Target, a bacterial DNA primase: MAHQSHLRPDSARIGTIDFPTVNRAALAALPALLGRWLPDGKKQGHEWVSRNPKRGDRKPGSFSVNLNTGRWADFAEADARGGDVISLAAYLASVTQYEAACELAKMLGLKGGAE

Starting binder, a nanobody (VHH): EVQLQASGGGLVQAGGSLRLSCAASGRTSDIWFTAWFRQAPGKEREFVTAIAWSSGRTSYTDSVKGRFTISRDNAKNTVYLEMNSLKPEDTAVYYCATLTMSNLPTVRLAEAYAYWGQGTQVTVSS

A model of the two together, with the target as the first chain:
């Protein structure tokens, strides 16, 4: 049902970003992205651990991103968590997940693949 | 490299209006957000507003909501700030800056912005 070719032309008119594809590509690049996005962070096992830049928290350790899955959370803020790199970018930039996905796809060179 | 040219500042009476411009040149295709920051004498630089170039999504600090409007003209690579109902506390040097996806983490933090224009002075007299 979701694989019907008829739906792809209509989806292209309304903006067709394949979130799973973007998340997989972003996850593959995640260590490099986190070095730029959360530069005060450090790798601890499979986690990138840093301060939460949105709260002005000066000590590293409250914000964590799993390098294998892209899941993330701020342990100091119950509602600040997400399951993938798109949601992380959306949280950090204070934008919708759709907008974050579009911009990630652009940065990762995925635009042509979606069409 | 992105170069930014801010202009449009000046002296205006309280209640008046000004329009600032931020013209971008260079590698403008990488820009995600253009933001305005301002710095009053003796104060830290503070976020005012931002716009995403592709989506048009905007963000405003609370003290300017309803009075300031940010907009973009992608054909001219220019972002505008319409400032209405100006108050003496709006007096500051206004800077425009750009954010790319490579420079995340947050739209409201000056330290996230890679490219900055020269400031333009806005002075609001009582």
């Amino acid at each position: 049902m979701a694989h019907q070719s008829h739906l792809r032309p209509d989806s292209a008119r309304i903006g067709t970003i394949d979130f799973p594809t973007v998340n997989r590509a972003a996850l593959a690049a995640l260590p490099a992205l986190l070095g730029r996005w959360l530069p005060d962070g450090k790798k601890q096992g499979h986690e990138w651990v840093s301060r939460n830049p949105k709260r002005g928290d000066r000590k590293p350790g409250s914000f964590s991103v799993n390098l294998n899955t892209g899941r993330w959370a701020d342990f100091a803020e119950a509602d600040a968590r997400g399951g993938d790199v798109i949601s992380l970018a959306a949280y950090l930039a204070s934008v919708t997940q759709y907008e974050a996905a579009c911009e990630l796809a652009k940065m990762l060179g995925l635009k042509g693949g979606a069409e | 490299e992105v170069q930014l040219q801010a202009s449009g500042g000046g002296l205006v009476q309280a209640g008046g209006s000004l329009r600032l411009s931020c013209a971008a040149s260079g590698r403008t295709s990488d820009i995600w957000f253009t933001a305005w920051f301002r710095q009053a004498p003796g104060k830290e630089r503070e976020f005012v507003t931002a716009i995403a170039w592709s989506s048009g999504r905007t963000s405003y600090t609370d003290s300017v909501k309803g009075r300031f409007t940010i907009s973009r003209d992608n054909a001219k690579n220019t972002v505008y700030l319409e400032m209405n109902s100006l108050k003496p506390e709006d007096t500051a040097v206004y800077y425009c800056a750009t954010l790319t996806m490579s420079n995340l983490p947050t739209v409201r933090l000056a330290e996230a912005y890679a490219y900055w224009g020269q400031g333009t002075q806005v002075t609001v007299s009582s």

The site was largely helical. The target's Trp37, Ala89, Leu92, Ala93, Leu104 and Met107 offered a nonpolar surface, extended by the loop residues Pro53 and Val95, while Arg36, Glu99, Glu103 and Lys106 supplied charge. All three of the binder's CDR loops touched it. Numbering is sequential along each chain and follows no antibody scheme. All structures were computer models, and the effects on binding were predicted from them rather than measured.

## Round 1: A52M

Here A52M raised predicted binding and entered the baseline. In CDR2, Ala52 had only grazed the target's Glu99, whereas methionine lay against both Glu99 and Val95. The longer, flexible side chain probably filled space that alanine left open. Nearby, the binder's Arg57 gained a hydrogen bond to the backbone of target Ser94, and its Ser55 lost one to target Glu99.

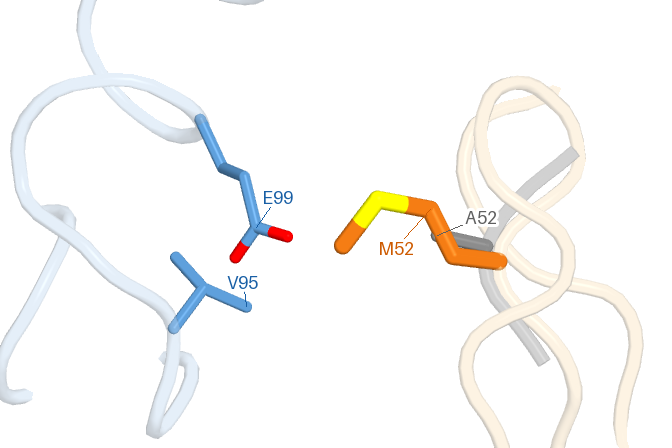
A52M, with the old side chain in gray, the new one in orange, and target Val95 and Glu99 in blue. Only one of the repeated predictions is pictured each time, with dashes for its possible hydrogen bonds; the discussion ignores those that don't recur across predictions.

## Round 2: R57L

Relative to the baseline, R57L made the nanobody a far poorer predicted binder. Arg57 in CDR2 had formed a salt bridge with target Glu99 and a hydrogen bond to the backbone of target Ser94. A leucine side chain could make neither, and the variant could not be placed reliably on the target. Arginine was retained, its charge pair a plausible anchor.

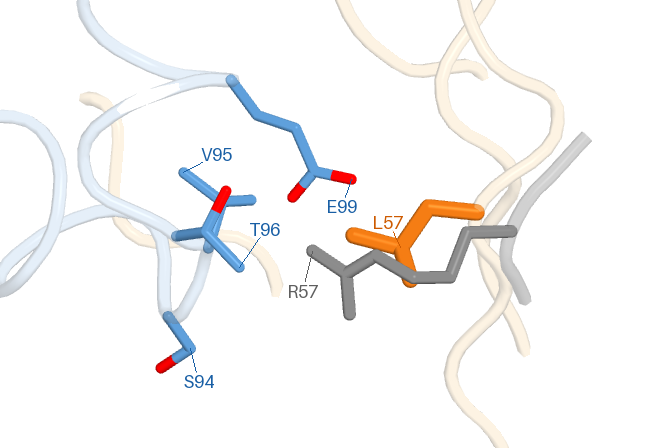
R57L beside target Ser94, Val95, Thr96 and Glu99.

## Round 3: W32F

The W32F variant's engagement with the target was predicted to intensify, and the mutation was kept. Phenylalanine in CDR1 met the same target residues as tryptophan: Ala93, Val95 and Glu103. The smaller ring may have let its neighbors settle differently. Binder Met52 traded target Val95 for Glu103, while binder Ser54 and Ser55 gained hydrogen bonds to target Glu103 and Glu99, respectively. In exchange, binder Arg57 lost its bond to target Ser94, and binder Met101 its contact with target Ala89.

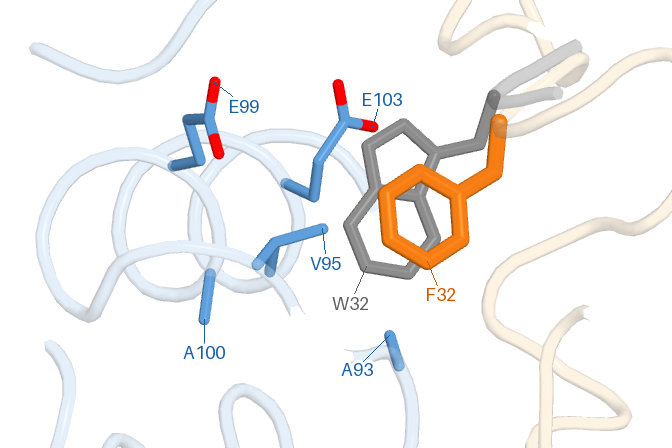
W32F among target Ala93, Val95, Glu99, Ala100 and Glu103.

## Round 4: M52R

Here M52R sharply lowered predicted binding. Binder Met52 had rested against target Glu99 and Glu103, but arginine yielded no dependable model of the complex. Although two glutamates might seem to invite a positive charge, the position may have been too enclosed for a bulky, strongly hydrated group. Methionine stayed.

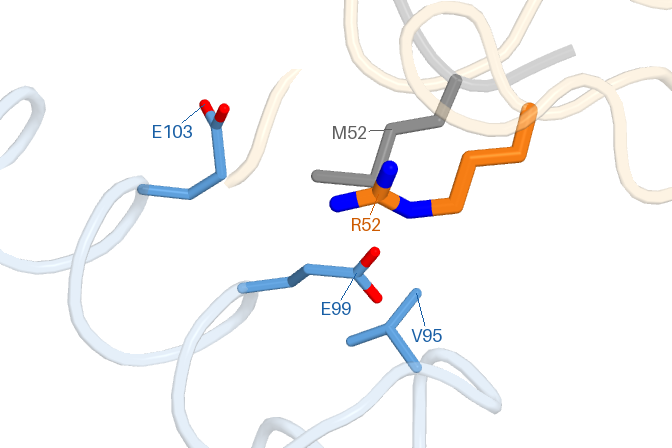
M52R near target Val95, Glu99 and Glu103.

## Round 5: L104A

Compared with the baseline, L104A gave a better predicted binder and was carried forward. The binder's Leu104, in CDR3, had touched target Trp37, Ala89 and Ala93; alanine reached only Trp37. However, binder Met101 regained target Ala89 and binder Ser102 met target Met107, although binder Thr106 lost target Lys54. Removing bulk perhaps allowed the whole loop to seat more comfortably.

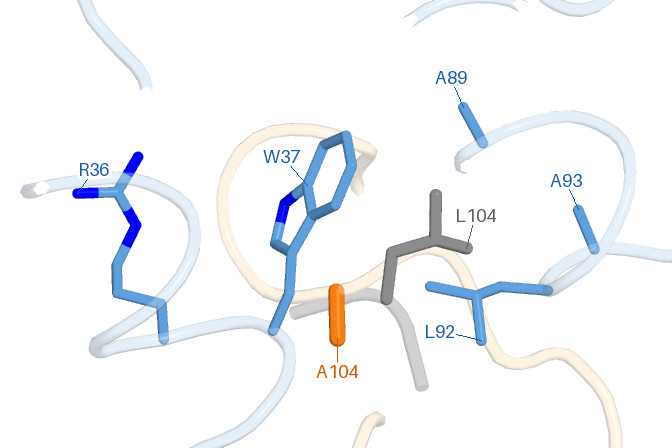
L104A with target Arg36, Trp37, Ala89, Leu92 and Ala93.

## Round 6: S102L

The S102L variant's predicted engagement remained about steady, leaving the baseline unchanged. Ser102 in CDR3 had touched target Met107 and hydrogen-bonded through its backbone to target Arg36. Leucine kept the first contact and replaced the bond with packing against Arg36, apparently for little net return.

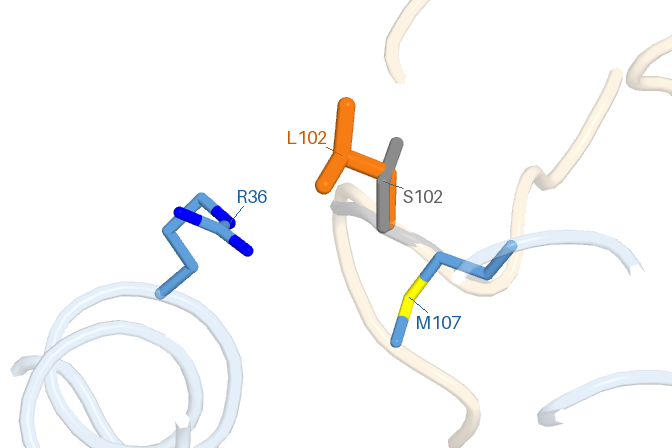
S102L beside target Arg36 and Met107.

## Round 7: P105M

Here P105M lowered predicted binding and was set aside. Pro105 in CDR3 had lain against target Trp37 and Leu92. Methionine kept both and reached target Ala89, but binder Met101 lost that same residue and binder Ala104 lost target Trp37. Proline's ring restricts the backbone, and the added reach may not have repaid the loss of that restraint.

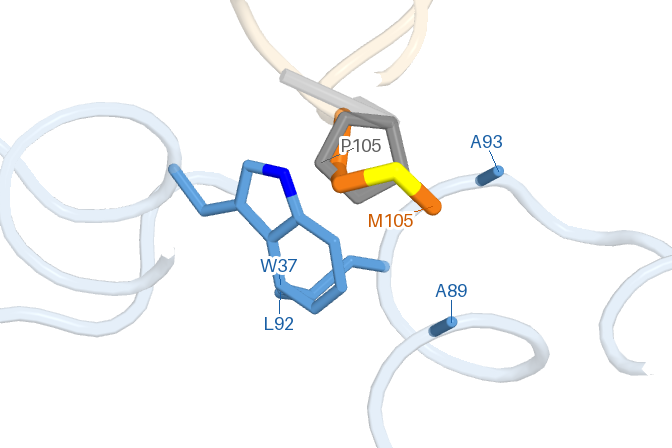
P105M among target Trp37, Ala89, Leu92 and Ala93.

## Round 8: P105S

Against the baseline, P105S made the nanobody a poorer predicted binder. Serine still touched target Trp37 and added a hydrogen bond to its backbone, along with a main-chain bond to target Ala93. It gave up proline's contact with target Leu92, and binder Met101 again lost target Ala89. New hydrogen bonds, which must displace bonds to water, seemed an inadequate substitute for the ring.

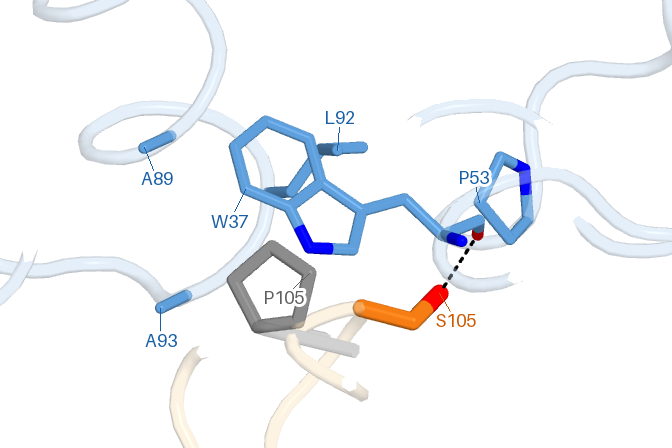
P105S with target Trp37, Pro53, Ala89, Leu92 and Ala93.

## Round 9: S102F

The S102F variant's engagement was expected to stay much the same, and serine was retained. Phenylalanine preserved the backbone bond to target Arg36 and the contact with target Met107, while also leaning on Arg36. As with leucine, the extra nonpolar surface brought no evident benefit, suggesting a tolerant position.

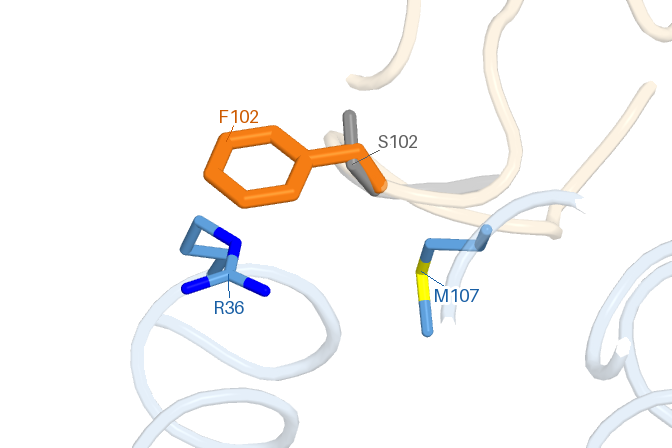
S102F next to target Arg36 and Met107.

## Round 10: L109P

Here L109P kept predicted binding roughly steady and was not adopted. At this CDR3 position, leucine and proline alike only brushed target Pro53, so there was probably little to gain or lose. Binder Ala104 slipped from target Trp37 without apparent cost.

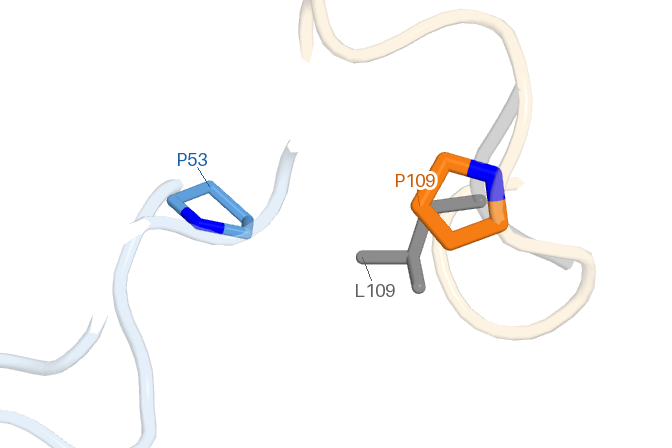
L109P near target Pro53.

## Round 11: P105L

Relative to the baseline, P105L produced a weaker predicted binder. Leucine added target Ala89 and Ala93 to proline's contacts, and binder Ala104 gained a main-chain hydrogen bond with target Arg36. Meanwhile, binder Met101 and Ser102 lost their packing against target Ala89 and Met107, respectively. With methionine, serine and leucine all falling short, proline's compact shape or backbone restraint was the likeliest common explanation.

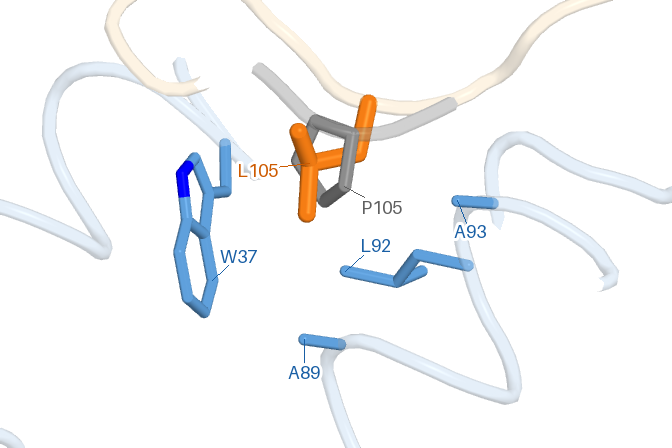
P105L among target Trp37, Ala89, Leu92 and Ala93.

## Round 12: S55N

The S55N variant's modeled engagement held about level, so the baseline stood. Serine and asparagine in CDR2 each donated a hydrogen bond to target Glu99, and the longer amide apparently offered nothing beyond the hydroxyl.

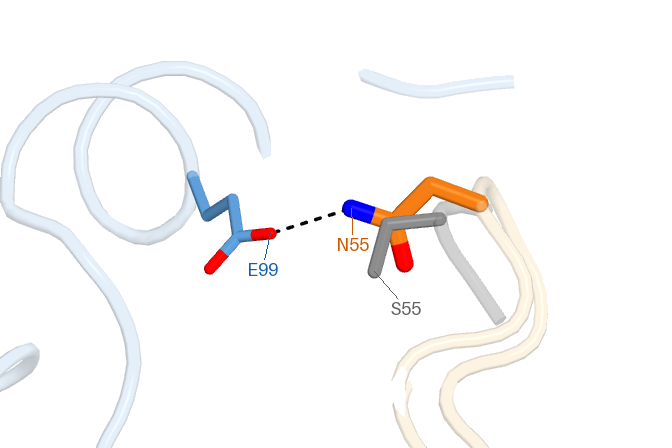
S55N beside target Glu99.

## Round 13: S55A

Here S55A left predicted binding essentially unchanged and was not kept. Alanine replaced the hydrogen bond to target Glu99 with simple packing, while binder Arg57 lost its packing against that glutamate. The serine's bond therefore seemed dispensable, perhaps because water could satisfy the carboxylate equally well.

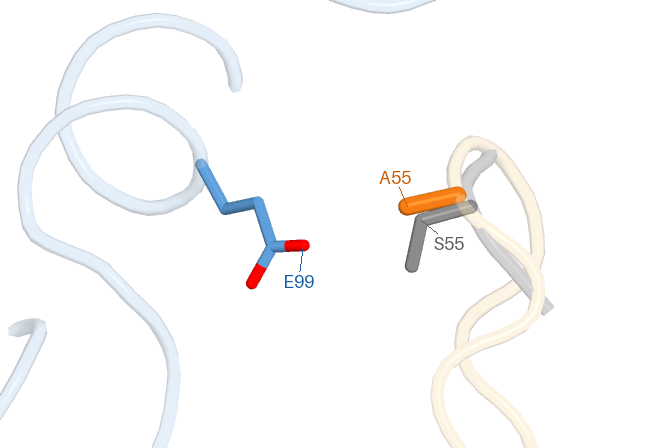
S55A next to target Glu99.

## Round 14: V107D

Compared with the baseline, V107D made the nanobody a much poorer predicted binder. Val107 in CDR3 had rested on target Ala93, whereas aspartate found no lasting contact. The binder shifted, its Ala104 leaving target Trp37 and its Thr106 leaving target Pro53. The probable cause was the cost of stripping water from a carboxylate beside a nonpolar surface.

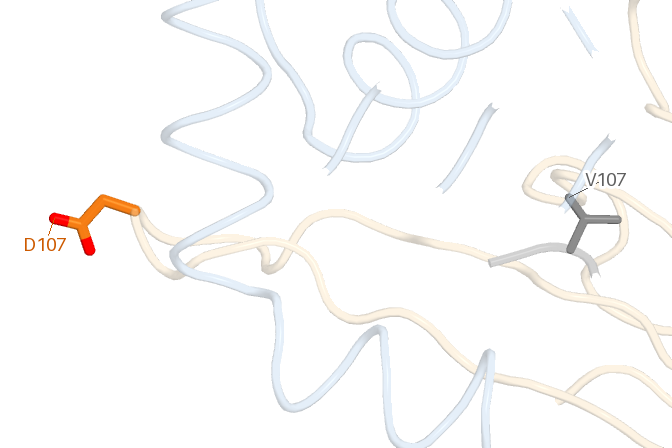
V107D, with the old binder laid onto the new pose and no target residue close enough to be drawn.

## Round 15: M101L

The M101L variant's engagement was predicted to remain about steady, and methionine stayed. Leucine in CDR3 preserved the backbone hydrogen bond to target Trp37 and the packing against target Trp37, Glu103, Leu104 and Met107. It missed target Ala89, and binder Ala104 lost target Trp37. A nonpolar side chain of similar size appeared sufficient.

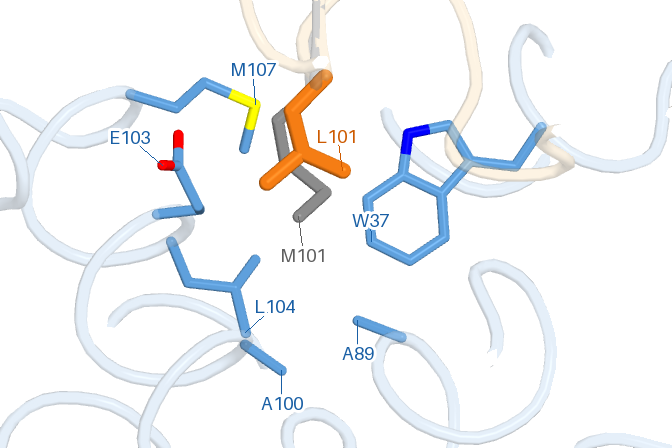
M101L among target Trp37, Ala89, Ala100, Glu103, Leu104 and Met107.

## Round 16: T106W

Here T106W greatly lowered predicted binding and was discarded. Thr106 in CDR3 had touched only target Pro53. Tryptophan kept that contact, added target Trp37, Leu38 and Leu92, and hydrogen-bonded to the Trp37 backbone. These richer contacts did not explain the loss, though accommodating the large indole may have strained the loop.

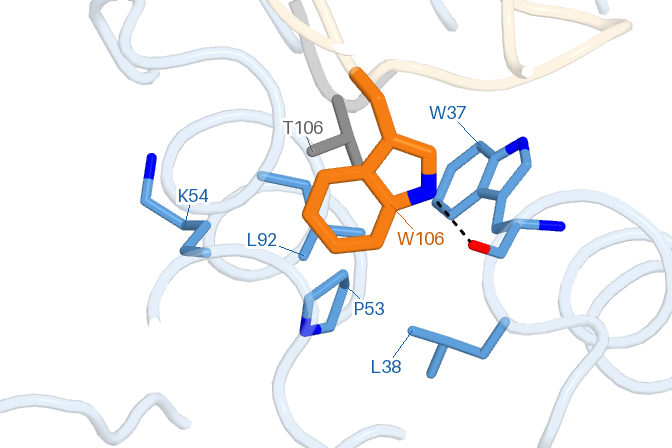
T106W with target Trp37, Leu38, Pro53, Lys54 and Leu92.

## The resulting design

The best design combined A52M, W32F and L104A. Its interface was modeled with confidence, and its predicted binding was far better than that of the starting nanobody.

Final binder: EVQLQASGGGLVQAGGSLRLSCAASGRTSDIFFTAWFRQAPGKEREFVTAIMWSSGRTSYTDSVKGRFTISRDNAKNTVYLEMNSLKPEDTAVYYCATLTMSNAPTVRLAEAYAYWGQGTQVTVSS

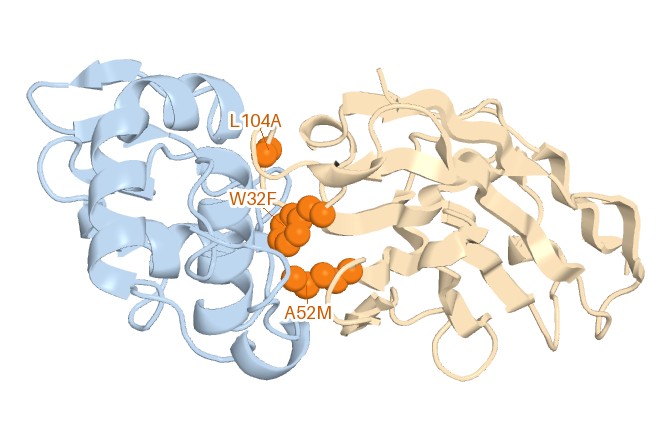
The final complex, with the target in pale blue, the binder in pale orange, and the side chains changed by W32F, A52M and L104A as orange spheres.

## What the target favored

Around target Val95, Glu99 and Glu103, the predictions favored a binder with Arg57 to pair with Glu99, a flexible, uncharged methionine at 52, and phenylalanine over tryptophan at 32. Across the nonpolar surface around target Trp37, they favored a CDR3 with methionine or leucine at 101 and a compact run of Ala104, Pro105, Thr106 and Val107. Binder positions 55, 102 and 109 tolerated the substitutions tried but gained nothing evident from them.

The predictions argued against exchanging the binder's Arg57 for a nonpolar residue, placing arginine at 52 or aspartate at 107, replacing Pro105, or putting a bulky ring at 106. In CDR3 especially, they appeared to favor a comfortable fit of the whole loop over additional contacts from any one side chain.